Edits to a three-helix minibinder against a HEAT repeat protein from Halomonas

The target is a HEAT repeat-containing protein from Halomonas, and the sequence shown may be only one domain of it. HEAT repeats are pairs of helices that stack side by side into a longer array. The binder is an 86-residue minibinder. Every structure and every effect on binding described here is computed, a reasonable estimate from modelling and not a laboratory measurement.

Target sequence: MSLQALLNTSVSDAQISLEGMLREHPARAARTAIDLLEVLRKREGASVRRKMAATILRKAAKALEVEA
Starting design: SKRKRRAIRILKRAKKIIRSLMRWLRRQAKKASKKRARQYALAAMFLVMFYKIIRKRLKQLGDDEDDEEEMEELIEMAEEIMAAAN

Predicted structure:
């Protein structure tokens, strides 16, 4: 499910889709969340602090792929 | 291992960042139009789910830090944001 598709569904349907993505494809779901946050950050003229936050979350998404 | 220890550090920092982002989203949602509030609600739902996955992964990697209070606070903020979108 793409970010655009999630933005065009109801909040309830979006929640169901997100839960499914997180269960089956957690790193991909995390990437979608990071992309959404970047869109909101740019639109609100967010500070450098939020830009650094997106960088840390991208690293976290990669770290989730590390095998236990 | 060195790779596991680095992943743990990154994931623990990410939990703190997610809480900070949620507080920011709550502030934005309070002053937003209905259309904008829906977007913040989607972001809040992602952050809660991202946090839950990070918690689970940290336990798998051997980090058993108690963060129940932080998790409850995160969920409360997300519920406030989602209520504002309805």
């Amino acid at each position: 499910m793409s970010l655009q598709a999630l933005l065009n569904t109801s909040v309830s349907d979006a929640q169901i889709s997100l839960e499914g993505m997180l269960r089956e494809h957690p790193a991909r779901a995390a990437r979608t969340a990071i992309d959404l946050l970047e869109v909101l950050r740019k639109r609100e003229g967010a500070s450098v602090r939020r830009k650094m936050a997106a960088t840390i979350l991208r690293k976290a998404a990669k770290a989730l792929e590390v095998e236990a | 291992s060195k790779r596991k220890r680095r992943a743990i550090r990154i994931l623990k920092r990410a939990k703190k960042i997610i809480r900070s982002l949620m507080r920011w989203l709550r502030r934005q949602a309070k002053k937003a139009s209905k259309k904008r509030a829906r977007q913040y609600a989607l972001a809040a739902m992602f952050l809660v789910m991202f946090y839950k996955i990070i918690r689970k992964r940290l336990k798998q990697l051997g980090d058993d830090e108690d963060d129940e209070e932080e998790m409850e606070e995160l969920i409360e903020m997300a519920e406030e944001i989602m209520a504002a979108a309805n």

In the starting design, the first two binder helices form the modelled interface, and the third makes no steady contact. Helix 1 runs along the later part of the target: binder Ile10, Leu11 and Ile17 lie against target Ala53, Ile56, Leu57, Lys59, Ala60, Ala63 and Leu64. Trp24, near the end of that helix, sits by target Glu44 and Arg50. Helix 2 covers more ground. Its Phe46 fills a greasy pocket lined by target Leu6, Leu18, Thr32, Ala33 and Leu36, while Met49, Phe50 and Ile53 continue the nonpolar surface towards Leu64. Around this core are polar contacts: binder Arg36 and Tyr40 reach target Glu44, Arg38 hydrogen-bonds to the backbone of Leu6, Leu7 and Thr9, and Arg57 does the same at Val66. This design is the first incumbent.

The first variant carries the edit Arg13→Gln, in helix 1. It ranks about level with the incumbent, which stays. Arg13 rests against target Ile56, and Gln13 keeps that contact. The neighbour is nonpolar, so the positive charge probably has little to do here.

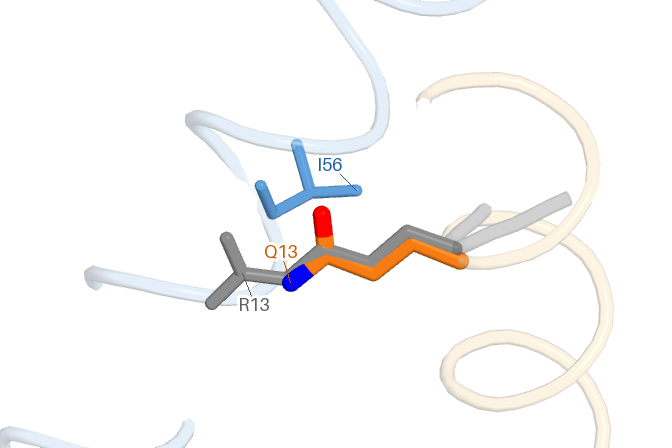
Arg13→Gln beside target Ile56, with the old side chain in gray, the new one in orange and the target's residues in blue. Here and below, any dashes link polar atoms that lie close in one sampled model; a bond that most other predictions lack is treated as absent in the text.

The next variant has Leu11→Pro, also in helix 1. It ranks worse in silico, and the incumbent stays. Leu11 lies against target Ala60, Ala63 and Leu64, and with proline the model no longer settles on a dependable placement for the binder. Proline disrupts helices, which is the likely reason.

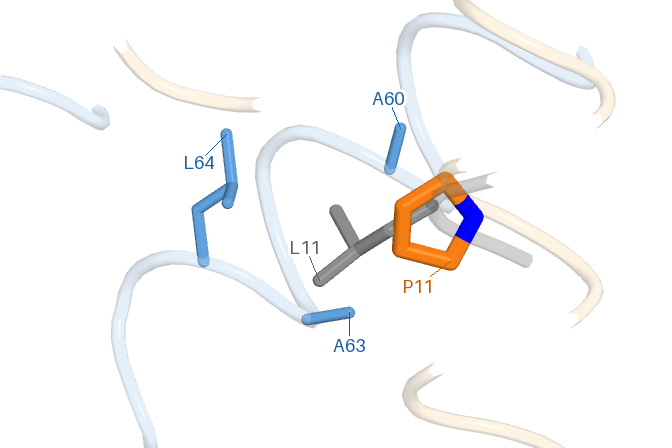
Leu11→Pro, shown with target Ala60, Ala63 and Leu64.

Ile17→Leu swaps one branched nonpolar side chain for another in the middle of helix 1. The predicted effect is negligible, and the incumbent is unchanged. Both side chains touch target Ala53, Ile56 and Leu57. Size and polarity are nearly the same, so a near tie is unsurprising, even though binder Phe50 loses its contact with target Ile34.

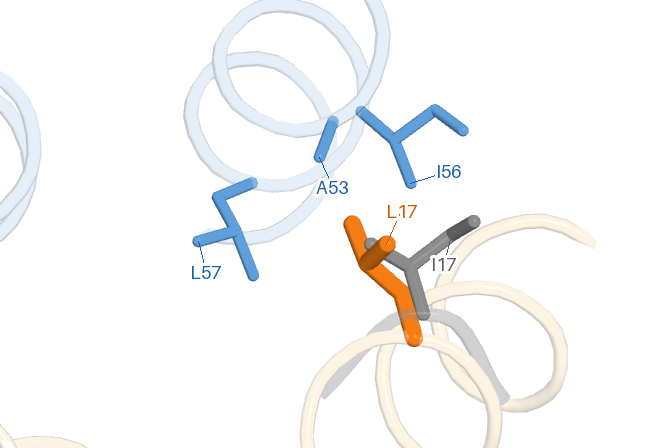
Ile17→Leu, shown with target Ala53, Ile56 and Leu57.

Two edits come together in the next variant: Arg3→Met at the start of helix 1 and Phe50→Arg in helix 2. The pair is predicted to diminish binding and is not kept. Arg3 only grazes target Val66, whereas Phe50 is buried against Ala30, Ile34, Leu57 and Leu64. The variant has no reliable modelled placement. A charged side chain in that nonpolar site is a plausible cause, but the two edits were not separated.

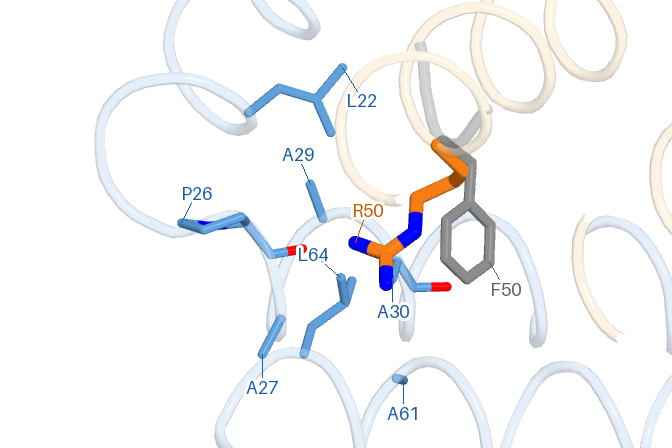
Phe50→Arg, with the variant laid onto the earlier design's pose, near target Leu22, Pro26, Ala27, Ala29, Ala30, Ala61 and Leu64.

Arg36→Glu reverses a charge in helix 2. The variant ranks on a par with the incumbent, which remains in place. Arg36 forms a salt bridge with target Glu44 but also sits near the like-charged Arg43. Glu36 bridges to Arg43 instead. One salt bridge replaces another, which may be why the ranking hardly moves.

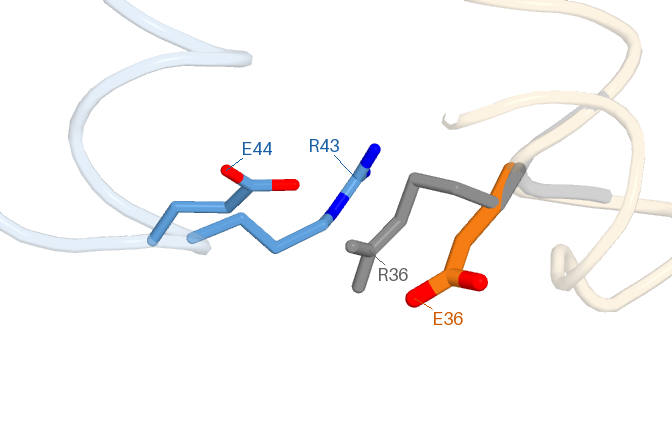
Arg36→Glu, shown with target Arg43 and Glu44.

Ala7→Leu and Arg13→Met, both in helix 1, are tried as a pair. This variant underperforms the incumbent in silico and is dropped. Ala7 lies close to target Ala63 and Val66 with only slight contact, and Arg13 rests on Ile56. With both edits the placement becomes unreliable. The larger Leu7 may crowd a tight spot, but the pair doesn't show which edit matters.

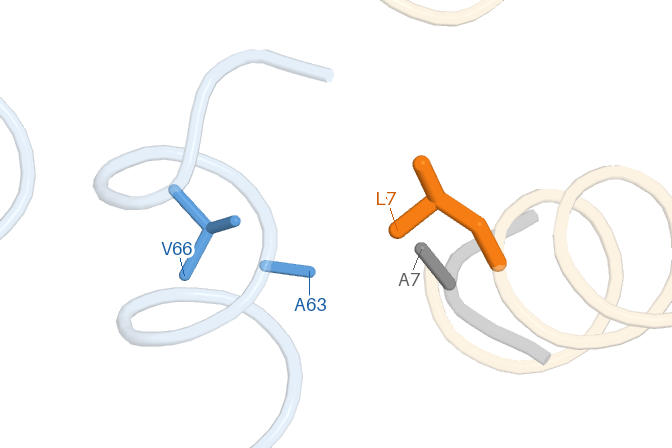
Ala7→Leu, shown with target Ala63 and Val66.

Arg57→Lys is a conservative edit near the end of helix 2. It ranks better than the incumbent and takes its place. Arg57 touches target Leu64 and Glu67 and hydrogen-bonds to the backbone of Val66. Lys57 gives up Glu67 but hydrogen-bonds to the backbone of both Leu64 and Val66. The positive charge is kept, and the added backbone contact may account for the predicted gain.

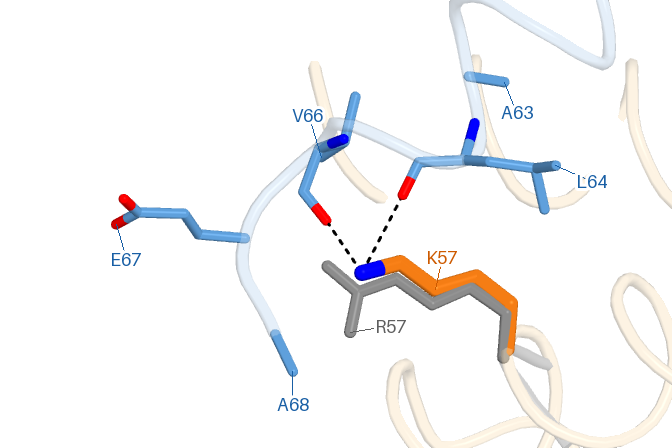
Arg57→Lys, shown with target Ala63, Leu64, Val66, Glu67 and Ala68.

With Lys57 in place, the next edit is Ile10→Tyr in helix 1. Predicted binding is essentially unchanged, so the incumbent stays. Ile10 touches target Lys59 and Ala60, while Tyr10 keeps only Lys59. Nearby, binder Ala7 gains Ala63 and Leu21 loses Ala53. This site seems to accept a larger aromatic side chain without clear benefit.

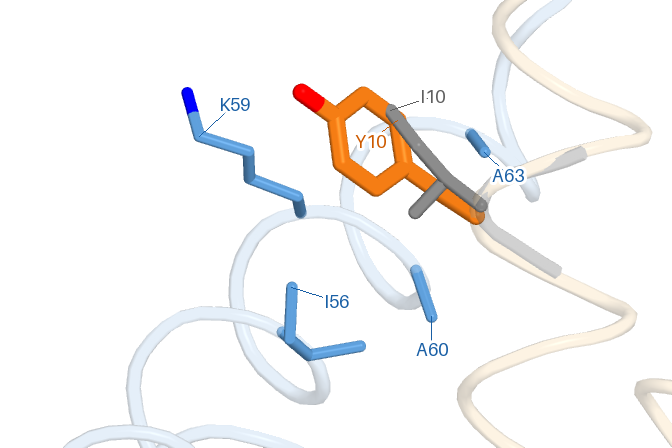
Ile10→Tyr, shown with target Ile56, Lys59, Ala60 and Ala63.

Arg36→Tyr and Met49→Tyr, both in helix 2, are combined in one variant. It neither outperforms nor clearly trails the incumbent, which is retained. Tyr36 keeps contact with target Arg43 but loses the salt bridge to Glu44. Tyr49 still covers Leu18, Glu19 and Leu22, and adds a hydrogen bond to Glu19. The loss and the gain may offset each other, though the pair cannot prove it.

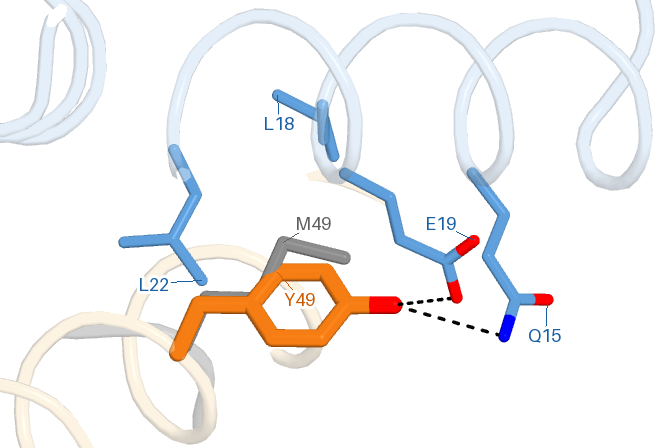
Met49→Tyr, shown with target Gln15, Leu18, Glu19 and Leu22.

Leu21→Ala trims a side chain in helix 1. The ranking is about the same, and the incumbent stands. Leu21 reaches target Ala53, whereas Ala21 has only a faint contact with Arg41. The nonpolar contact made by Leu21 therefore seems to contribute little.

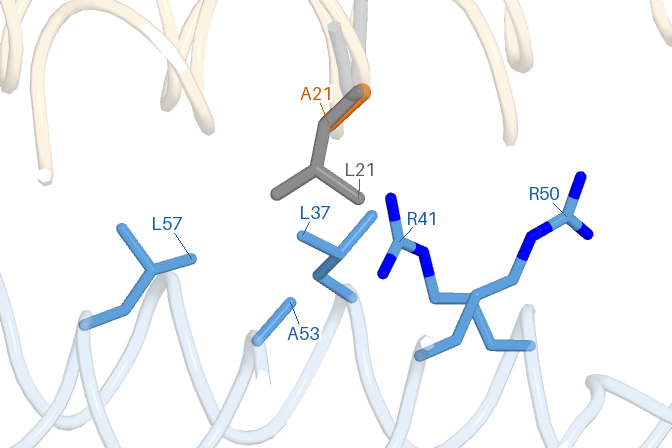
Leu21→Ala, shown with target Leu37, Arg41, Arg50, Ala53 and Leu57.

Leu42→Ile moves the branch point of a side chain in helix 2. This variant is predicted to boost binding and becomes the incumbent. Leu42 sits against target Leu7, while Ile42 shifts to Val11 and Ala14. Elsewhere, binder Gln39 gains a hydrogen bond to the backbone of Leu7, and Trp24 reaches Ala46. The altered side-chain shape probably suits this nonpolar patch better.

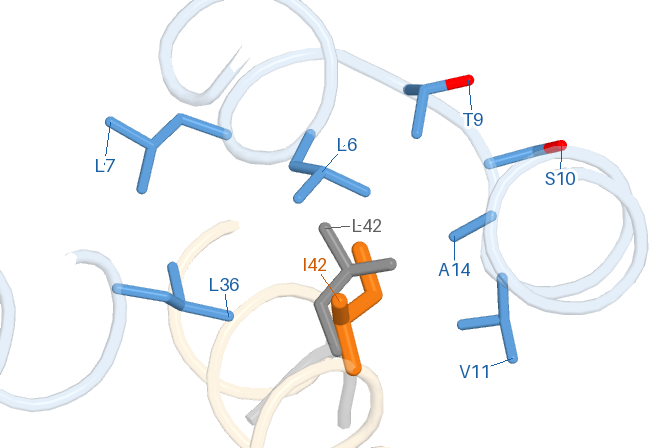
Leu42→Ile, shown with target Leu6, Leu7, Thr9, Ser10, Val11, Ala14 and Leu36.

The following variant has two helix 1 edits, Arg3→Lys and Leu21→Glu. It ranks far higher and is the new incumbent. Lys3 makes a firmer contact with target Val66. Glu21 replaces a contact with Ala53 by one with Leu37 and salt bridges to Arg41 and Arg50. An acid between two arginines is a sensible source of the predicted gain, but neither edit was tried alone.

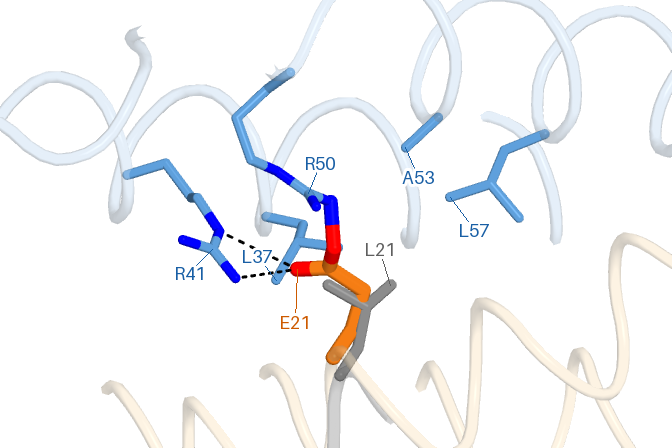
Leu21→Glu, shown with target Leu37, Arg41, Arg50, Ala53 and Leu57.

Tyr40→Ser shortens an aromatic side chain in helix 2. The variant ranks far worse, and the incumbent holds. Tyr40 lies on target Leu40 and hydrogen-bonds to Glu44. Ser40 loses that bond and almost all of the contact with Leu40. The small side chain is probably too short to replace either.

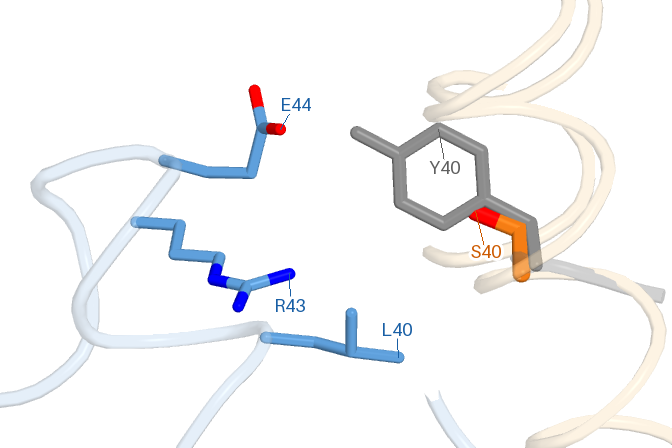
Tyr40→Ser, shown with target Leu40, Arg43 and Glu44.

Arg36→Tyr is now tested alone on the current incumbent. It is predicted to diminish binding greatly and is not carried forward. The salt bridge to target Glu44 goes, Tyr36 stays against Arg43, and binder Phe46 loses Leu6, Met21 and Thr32. The lost salt bridge cannot be the whole story, because the same loss alongside Tyr49 left the ranking level on an earlier incumbent.

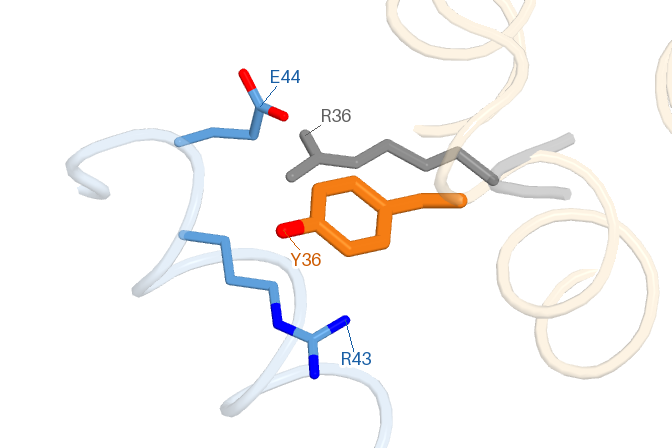
Arg36→Tyr, shown with target Arg43 and Glu44.

Lys59→Arg exchanges one positive side chain for another late in helix 2. It makes no clear difference in silico, and the incumbent is kept. Neither residue has a steady contact with the target, and the charge is the same, so little change is expected.

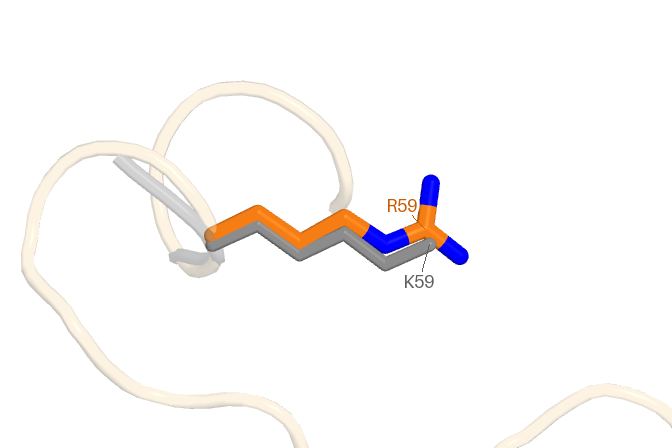
Lys59→Arg, at a position with no target residue close enough to be drawn.

Phe46→Leu alters the centre of helix 2. The variant underperforms the incumbent by a wide margin and is set aside. Phe46 touches target Leu6, Leu18, Met21, Thr32, Ala33 and Leu36. Leu46 keeps four of these but loses Leu6 and Met21. It is nonpolar too, so the likely problem is its smaller size, which leaves the pocket less well filled.

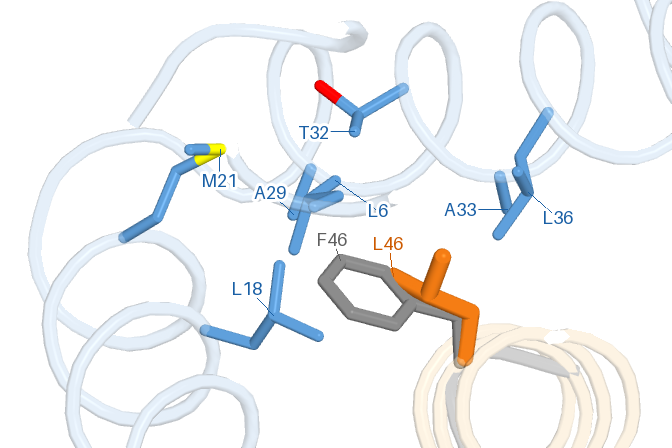
Phe46→Leu, shown with target Leu6, Leu18, Met21, Ala29, Thr32, Ala33 and Leu36.

Met45→Phe and Leu47→Asn are made together in helix 2. Their variant ranks far worse, leaving the incumbent in place. Phe45 trades target Ala14 for Glu19 while keeping Gln15 and Leu18. Leu47 has only a marginal contact with Ala33, and Asn47 has none. Phe46 also loses Leu6 and Met21. The bulkier Phe45 may disturb the packing, but the blame cannot be divided.

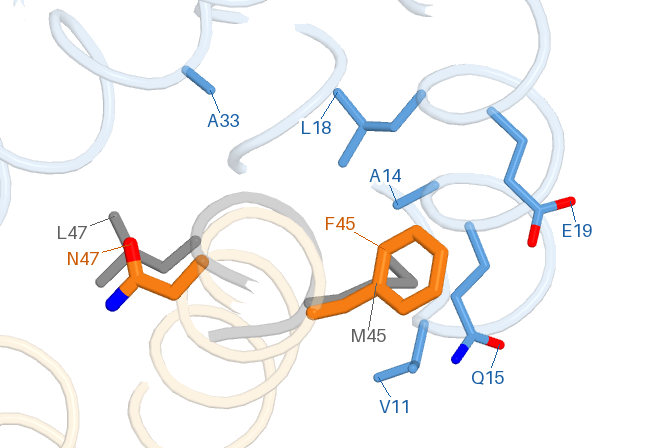
Met45→Phe and Leu47→Asn, shown with target Val11, Ala14, Gln15, Leu18, Glu19 and Ala33.

Arg38→Tyr replaces a long, charged side chain in helix 2. Predicted binding falls sharply, so the incumbent stays. Arg38 hydrogen-bonds to the backbone of target Leu7 and Thr9. Tyr38 bonds to the backbone of Thr9 and Ser10 and touches more residues, from Leu7 to Val11. Its own contacts therefore don't explain the fall. The losses elsewhere may: Gln39 gives up its bond to Leu7, and Ile42 its contact with Val11.

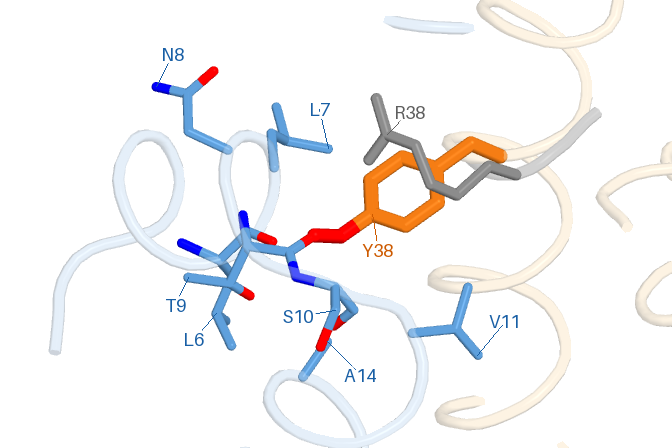
Arg38→Tyr, shown with target Leu6, Leu7, Asn8, Thr9, Ser10, Val11 and Ala14.

Trp24→Lys is the last edit, near the end of helix 1. It ranks far lower, and the incumbent is retained. Trp24 spreads over target Leu40, Arg41, Glu44 and Ala46. Lys24 keeps Arg41 but comes close to Arg50, and Glu21 loses its salt bridge to that same arginine. Lost aromatic surface and repulsion between like charges are both likely contributors.

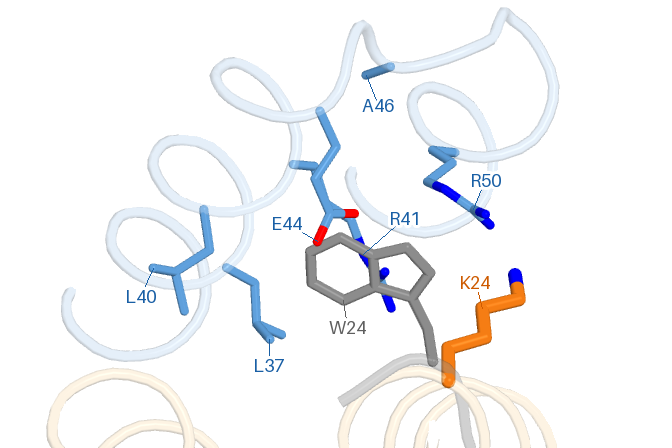
Trp24→Lys, shown with target Leu37, Leu40, Arg41, Glu44, Ala46 and Arg50.

The overall best is therefore the variant with Lys3, Glu21, Ile42 and Lys57, which is predicted to rank far better than the starting design.

Final design: SKKKRRAIRILKRAKKIIRSEMRWLRRQAKKASKKRARQYAIAAMFLVMFYKIIRKKLKQLGDDEDDEEEMEELIEMAEEIMAAAN

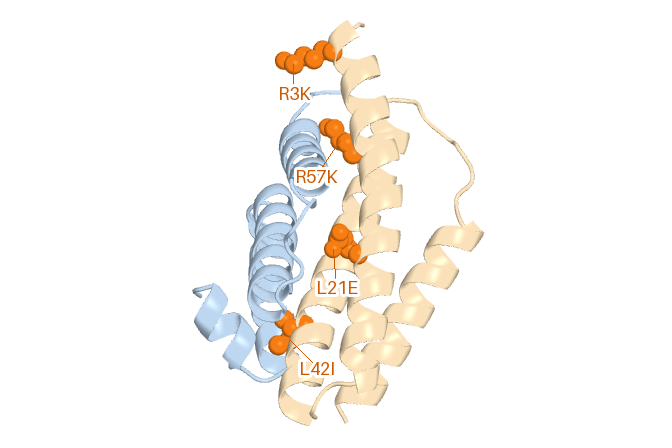
The whole final complex, with the target in pale blue, the binder in pale orange and the side chains that differ from the start as orange spheres.

Taken together, the predictions favor a nonpolar core on helix 2 with matched polar contacts around it. Position 46 wants a large aromatic side chain, since Leu falls well short of Phe in the pocket between target Leu6 and Leu36. Position 42 favors Ile over Leu against Val11 and Ala14. Position 50 sits in nonpolar surroundings and probably should stay that way, though Arg was tried there only alongside Met3. Met45 and Leu47 are best left together, as changing both is costly and neither was tested alone.

Near target Glu44, Tyr40 offers both an aromatic face and a hydrogen bond, and Ser is a poor substitute. Trp24 favors broad aromatic cover, and a positive charge there is best avoided because Arg50 is close. The same arginines make an acid attractive at position 21, although its gain came together with Lys3. Arg36 is the safer choice in the final setting: Glu was tolerated early, but Tyr later proved costly on its own. Arg38 is worth keeping for its backbone hydrogen bonds, and Lys57 is favored over Arg at the far end of the helix.

Helix 1 is more forgiving at some positions. Ile or Leu serves at 17, Ile or Tyr at 10, and Arg or Gln at 13, while position 59 in helix 2 accepts either Lys or Arg. Proline at 11 should be avoided, and enlarging Ala7 looks risky, though that was seen only together with Met13.